The starting design was an 88-residue minibinder modelled against an ASCH domain-containing protein from Pseudomonadota, which it met mainly through two loops and a helix. All structures and effects described here are computational predictions, untested by experiment.

Target sequence: MRALSIRQPWCWLIVRPDLTDAARAAAIAAGTLKDIENRSWPTKVRGRVLIHASKGMTRAEYEAAQDPLWPVGGPTIELPPFDQLQRGGIVGVATIDGCVAPSDRTSPWHIEGQYGFHVVESKPLPFVACKEHSTFSKLRQRSPRSCGNCSNLESSHERDY

Starting binder sequence: MKELLLELKPTNEKNIYDIHAFNEETKEEYGAIGQVELNEFGDPSYDDVREIVKDFLKKKGIDFDPEKDKIFLFMDGKPVRRDPIDLD

Here is the predicted structure of the unmutated complex.
């Protein structure tokens, strides 16, 4: 399973480990779960992916995400404390069901001029610390030491980095 | 150094890119400083990018001030990610 690396606090906004099944369903209906990962290029990846929280986050980045105008035209959401955001590992799983071109932007989470990886059915997972570099082809060539820990969480393999 | 610009340039090997460094303030071109592989989302390993940049800065004797200096990663004139690269 491939892993998509996302910086905090944007990663938390997708995964929302604070929400239970009923509250999560209500948040999805209200548009308060982040459903777009913004990128300069499209992806052809579809299906279930692991969500990896990137290692780095600055105080300035965290404060920018608390801006009341962010997301553009979307709801204001209260972030957990800076020190409680998980980083440098797998935090969840989600489904990529599409890639939205800049001209087809409709979500308040979709930044103008960017491609949007449309993510749905997010689920928090127990945190697994791992590096964000995990190309499946590279891990196969590195057998027998390890296989993509971030993209193969279910196998419990550790990447030798 | 105010801004270090990293440009990914293709190689003969699929999904393998050279990292070329350029100082935006001084206009100094450093050339290729290392290589990374991009995954199917267009991401490199940012741990590898950090190590390549750290080794480059050490080799050149350049002090990096995390409060003042920024590192950005581009490909084809577009940012690979919006936020600057944090060395720690």
């Amino acid at each position: 399973m491939r892993a998509l690396s996302i910086r905090q606090p944007w990663c938390w906004l997708i995964v929302r480990p604070d929400l239970t099944d009923a509250a999560r369903a209500a948040a999805i209906a209200a548009g308060t779960l982040k459903d777009i990962e913004n990128r300069s290029w499209p992806t052809k990846v579809r299906g279930r992916v692991l969500i990896h929280a990137s290692k780095g986050m600055t105080r300035a980045e965290y404060e920018a995400a608390q801006d009341p105008l962010w997301p553009v035209g979307g709801p204001t959401i209260e972030l957990p404390p800076f020190d409680q955001l998980q980083r440098g590992g797998i935090v969840g799983v989600a489904t990529i069901d599409g890639c939205v071109a800049p001209s087809d932007r409709t979500s308040p989470w979709h930044i103008e001029g960017q491609y949007g990886f449309h993510v749905v059915e997010s689920k928090p997972l127990p945190f697994v610390a791992c590096k964000e570099h995990s190309t499946f082809s590279k891990l196969r060539q590195r057998s027998p030491r390890s296989c993509g820990n971030c993209s193969n969480l279910e196998s419990s393999h550790e990447r030798d980095y | 150094m105010k801004e270090l610009l990293l440009e990914l340039k293709p190689t003969n090997e699929k999904n393998i890119y050279d990292i070329h460094a350029f100082n935006e303030e001084t206009k100094e071109e450093y050339g290729a400083i290392g290589q990374v592989e991009l995954n199917e989302f267009g991401d490199p390993s940012y741990d590898d990018v950090r190590e390549i940049v750290k080794d480059f800065l050490k080799k050149k004797g350049i002090d990096f001030d995390p409060e003042k200096d920024k590192i950005f990663l581009f490909m084809d004139g577009k940012p690979v990610r919006r936020d600057p690269i944090d060395l720690d």

Target residues are labelled as such throughout; all others belong to the binder. In one loop, F41 sat among target L4, T43, V45, I96 and F117, flanked by salt bridges from E40 to target R2 and from D43 to target R39. In the other, M75, K78, P79 and V80 lay along target S40 and W41, while R81 and D83 approached target R7. On the helix, Y46 and R50 met target E132.

The first mutant, R50K/R81W/R82E, was far inferior to the starting design by the score. R50 had formed a salt bridge with target E132, R81 had lain near the like-charged target R7, and R82 had grazed target W70 and I111. The mutant could not be placed reliably, leaving the cause unresolved.

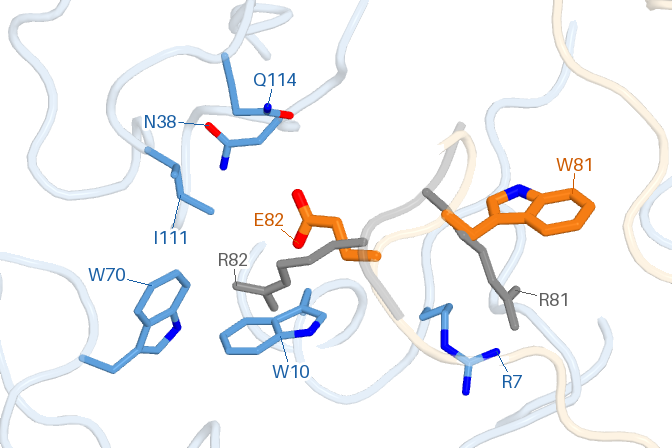
R82E and R81W overlaid on the earlier pose near target R7, W70 and I111, with old side chains gray, new ones orange and target residues blue. Dashes in these pictures mark polar contacts in a single prediction; the text follows the consensus of the predictions, so the two can differ.

E37P/D48K/R81E, also made from the starting design, was predicted to be strongly damaging. The binder shifted, position 37 lost its contact with target T135, K48 made no lasting contact, and E81 rested against target R7. Proline lacks a backbone amide hydrogen and may have disturbed the strand containing position 37.

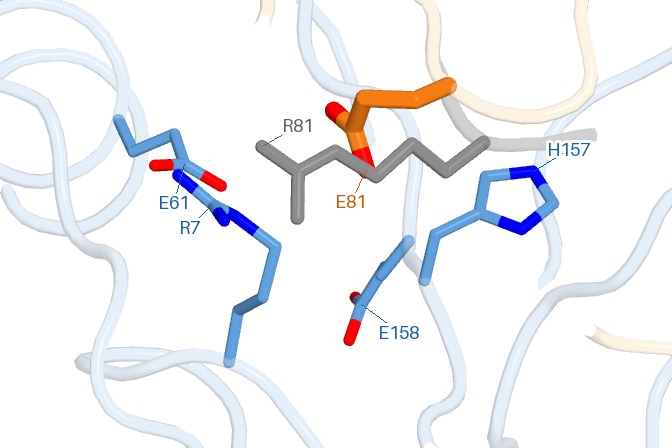
R81E with target R7 and E61.

E37I/E40D/D83W was superior by the score and became the running best. In an adjusted pose, I37 lay against target F136 instead of T135, and the shorter D40 kept the salt bridge to target R2 and the backbone hydrogen bond to target T43. D83 had paired with target R7 but also faced the acidic target E61; W83 packed against both and against target A60, and hydrogen-bonded to target E61. Replacing charge repulsion with a broad ring plausibly helped, although no mutation was tested alone.

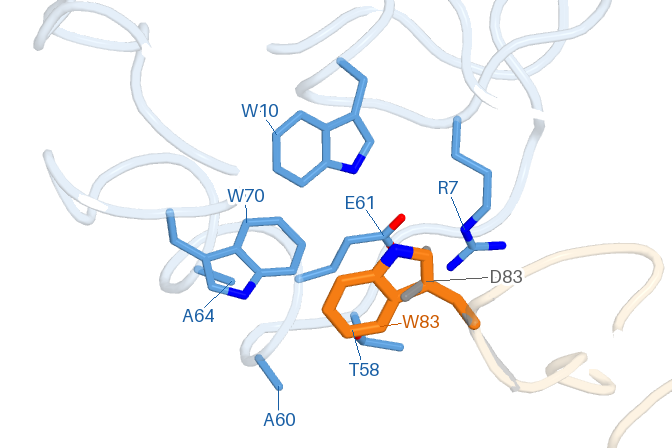
D83W with target R7, A60 and E61.

On this new background, Y46I/K78L/P79T was predicted to be severely damaging. The binder adopted a different pose. I46 retained the contacts with target E132, but L78 lost target W41, and T79 lacked the backbone hydrogen bond to target S40. Proline's rigidity may have held this loop in a shape suited to the target.

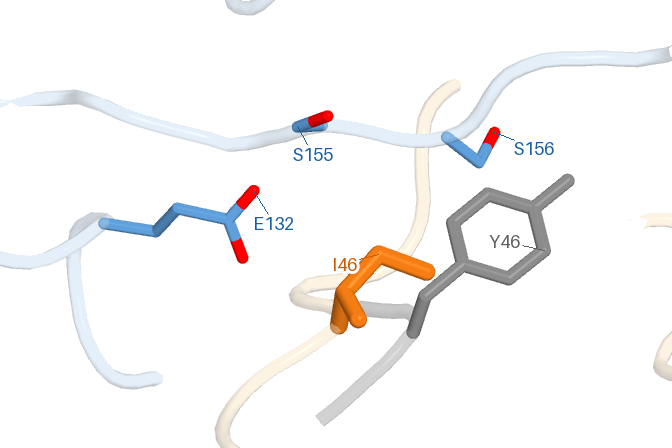
Y46I beside target E132.

F41Q/P44K/R81E was far inferior to the running best by the score, and no dependable pose emerged. Previously, P44 had only brushed target E132 and R81 had touched target R7, whereas F41 had occupied a largely hydrophobic pocket. A polar glutamine would be expected to suit that pocket poorly.

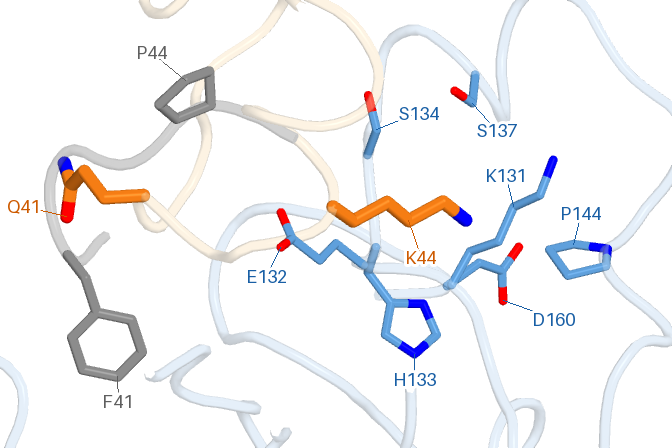
F41Q and P44K overlaid on the earlier pose, with target K131, E132 and H133.

N39F/F41L/P79S was predicted to be heavily damaging, and its placement was also uncertain. N39 had made no stable target contact. Leucine preserved hydrophobicity at position 41 but removed the flat ring from between target L4, V45 and F117, while serine may have loosened the backbone that had bonded to target S40.

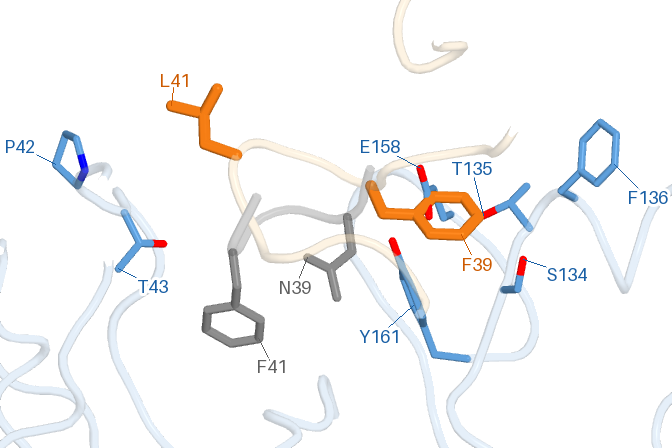
F41L and N39F overlaid on the earlier pose, with target T43, T135 and F136.

I37V/N39K/F41V proved greatly inferior by the score. No trustworthy complex was obtained. The valines shortened both the side chain that had touched target F136 and the one that had filled the pocket, so lost nonpolar packing was a reasonable explanation, though the added lysine could have contributed.

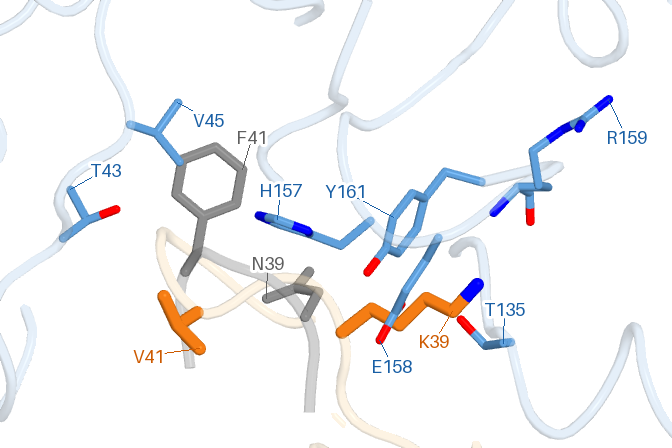
F41V and N39K overlaid on the earlier pose, with target T43, V45 and T135.

The mutant F41D/Y46I/M75D was predicted to be highly damaging and had no well-defined pose. Y46 had rested on target E132, M75 on target W41, and F41 in the pocket. The aspartates put charge at the latter two sites, where stripping water from a carboxylate would probably be costly.

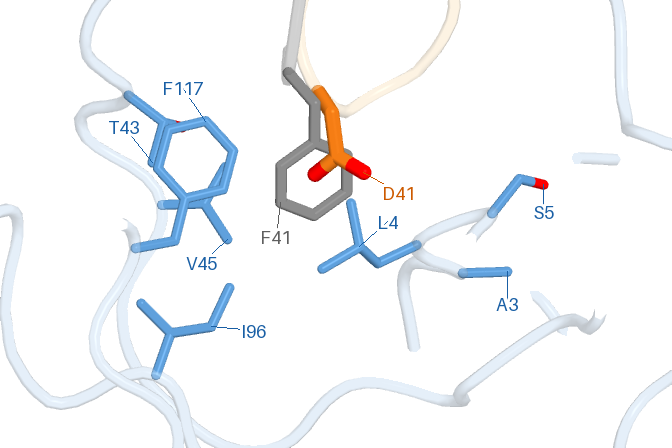
F41D overlaid on the earlier pose among target L4, V45, I96 and F117.

By the score, F41W/M75T/R82K was far inferior to the running best. The new tryptophan still occupied the pocket, reaching target V49 and hydrogen-bonding to the backbone of target A3, and T75 still touched target W41. However, the binder moved, K82 lost the arginine's contacts with target W70 and I111, and K78 left target S40. Extra pocket contacts apparently did not compensate for changes elsewhere.

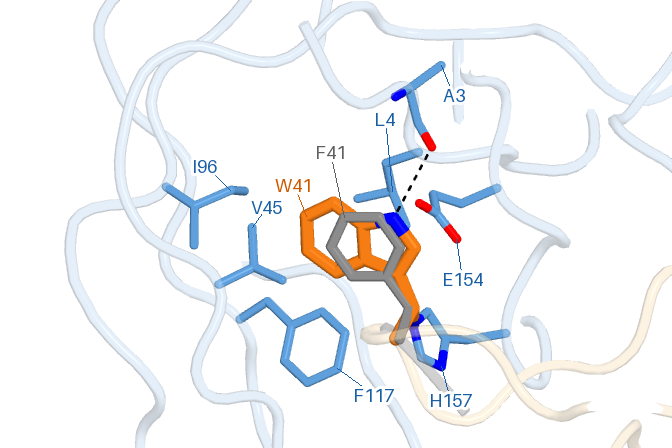
F41W with target A3, L4, V45, I96 and F117.

I37S/F41I/P79I came out markedly inferior by the score, with no reliable placement. The original residues had touched target F136, filled the pocket and bonded to target S40, respectively. A branched isoleucine may have been a poor substitute for the flat phenyl ring, but any of the three mutations could have been responsible.

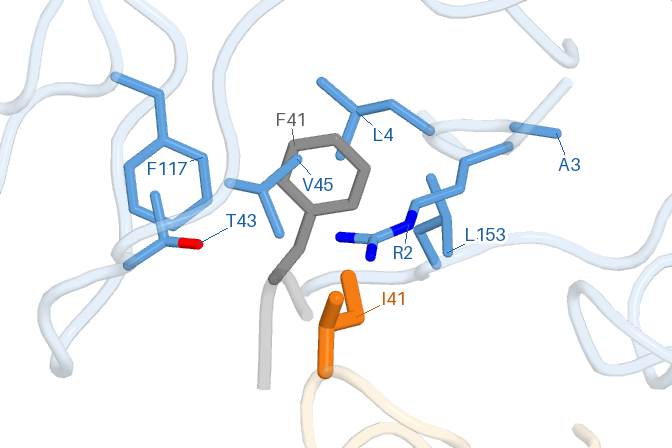
F41I with target L4, T43, V45 and F117.

F41W/D76L/R82L was predicted to be very damaging. Tryptophan again reached target A3 and V49, and position 76 remained marginal to the interface. L82 lost target W70 and I111, while K78 and V80 withdrew from target S40 and W41, respectively. The larger ring may have displaced the binder, but both F41W mutants also replaced R82, so these effects could not be separated.

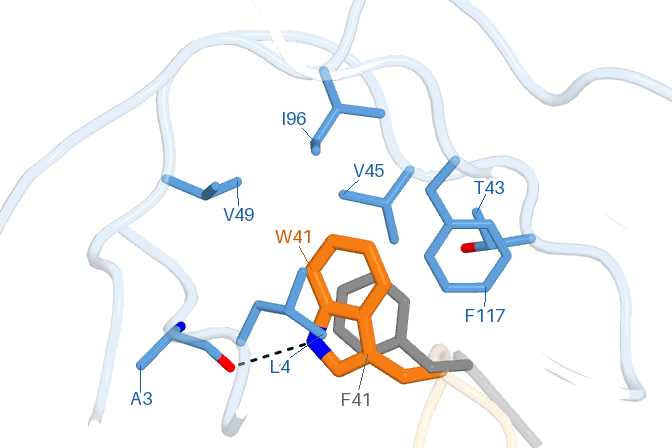
F41W with target A3, V45, V49, I96 and F117.

R81E/R82N/D86T was far superior by the score and became the running best. Where R81 had faced a like charge, E81 formed a salt bridge with target R7, taking over that role from D86. T86 touched target G56, and N82 exchanged packing against target W70 and I111 for a hydrogen bond to target Q114. As the pose adjusted, P84 gained a backbone hydrogen bond to target R7, and D47 paired with target K55 while nearing the acidic target E132. The charge reversal probably helped, but only in a suitable context, since two earlier mutants containing R81E had fared badly.

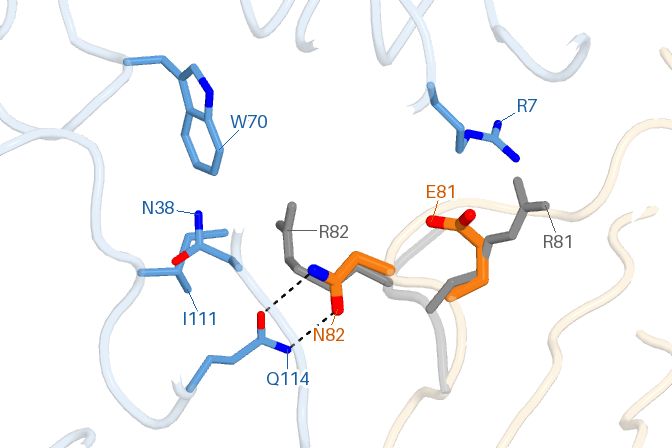
R82N and R81E with target R7, I111 and Q114.

Made from this design, V36A/D48F/R50Y was predicted to be severely damaging. Position 36 had no stable target contact before or after, and F48 lost the aspartate's faint contact with target H133. R50 had rested against target K55, whereas Y50 only skimmed target R7 and G56. The binder shifted and the salt bridge from D47 to target K55 broke, which may explain part of the decline.

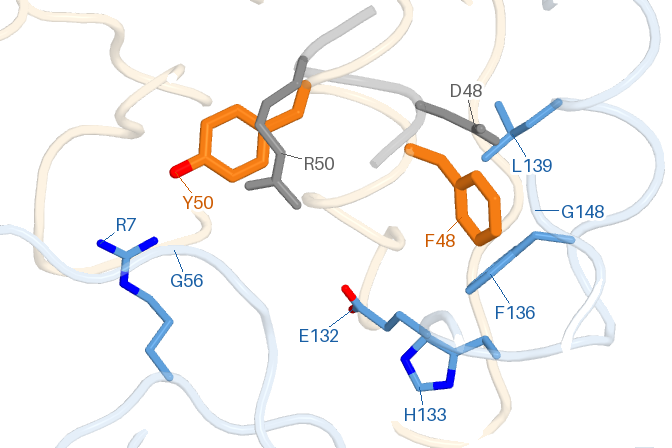
D48F and R50Y with target R7, G56 and H133.

For F41L/S45N/P84N, the prediction was again strongly damaging, and the pose was unresolved. Besides removing the ring from the pocket, this mutant altered S45, which had touched target H133, and P84, which had met target R7 and T58. Poorer pocket filling and a more flexible loop were both possible causes.

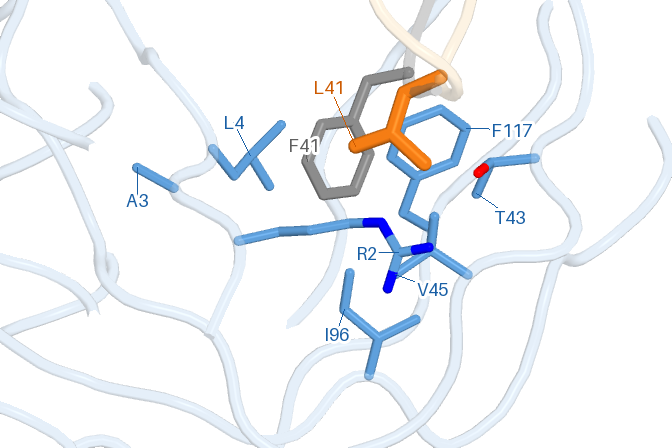
F41L overlaid on the earlier pose among target L4, V45, I96 and F117.

Q35R/D43E/V80I was inferior to the running best by the score. R35 found no lasting partner, E43 preserved the salt bridge to target R39, and I80 stayed against target W41. Elsewhere, D40 lost its backbone hydrogen bond to target T43, F41 left target R2, and D47 no longer paired with target K55. The slightly larger side chains at 43 and 80 may have nudged the binder out of register.

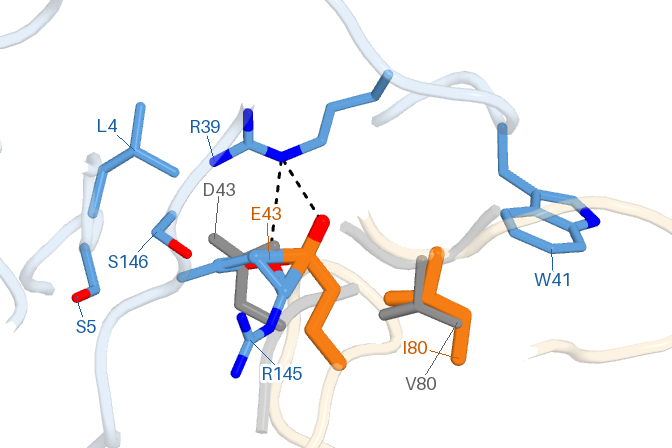
D43E and V80I with target R39 and W41.

Q35R/I37F/D48E was predicted to be tolerated, roughly matching the running best, and was not carried forward. Positions 35 and 37, previously without stable contacts, now touched target F136 and T135, respectively, and E48 hydrogen-bonded to target S134. I16 gained target F136, while S45 lost target H133. The added contacts at this edge brought no evident net benefit.

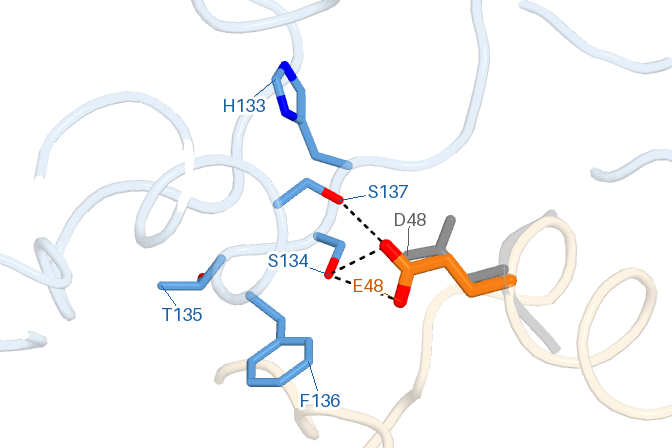
D48E with target H133, S134 and T135.

The best design overall combined E37I, E40D and D83W with R81E, R82N and D86T. It was far superior to the starting design by the score, and its interface was modelled with confidence.

Final binder sequence: MKELLLELKPTNEKNIYDIHAFNEETKEEYGAIGQVILNDFGDPSYDDVREIVKDFLKKKGIDFDPEKDKIFLFMDGKPVENWPITLD

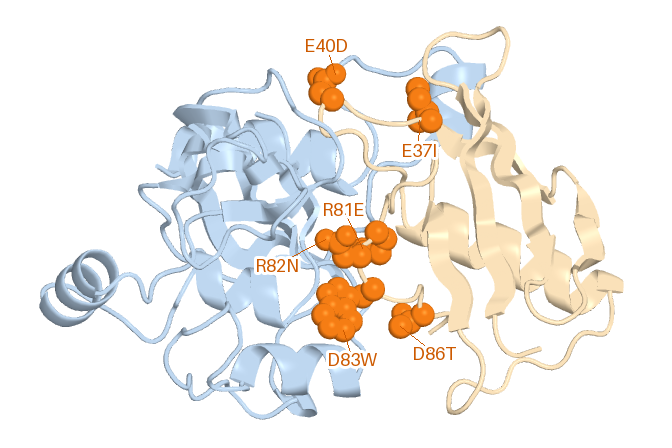
The final complex, with the target pale blue, the binder pale orange and side chains that differ from the start as orange spheres.

Taken together, the predictions favored phenylalanine at position 41, in the pocket formed by target L4, T43, V45, I96 and F117, flanked by aspartates at 40 and 43 facing target R2 and R39. Every mutant replacing F41 was far inferior, whether the substitute was polar, aliphatic or larger, although each carried other mutations. In the second loop, the favored design kept M75, K78, P79 and V80 along target S40 and W41. It placed an acid at 81 against target R7, a hydrogen-bonding amide at 82 beside target Q114, and a large aromatic at 83 against target W10, E61 and A64, followed by P84 and T86. On the helix, it held Y46 against target E132, with D47 and R50 at target K55. The predictions argued against leaving like charges beside target R7 or E61, replacing the prolines at 79 and 84, or enlarging side chains at the expense of neighboring contacts.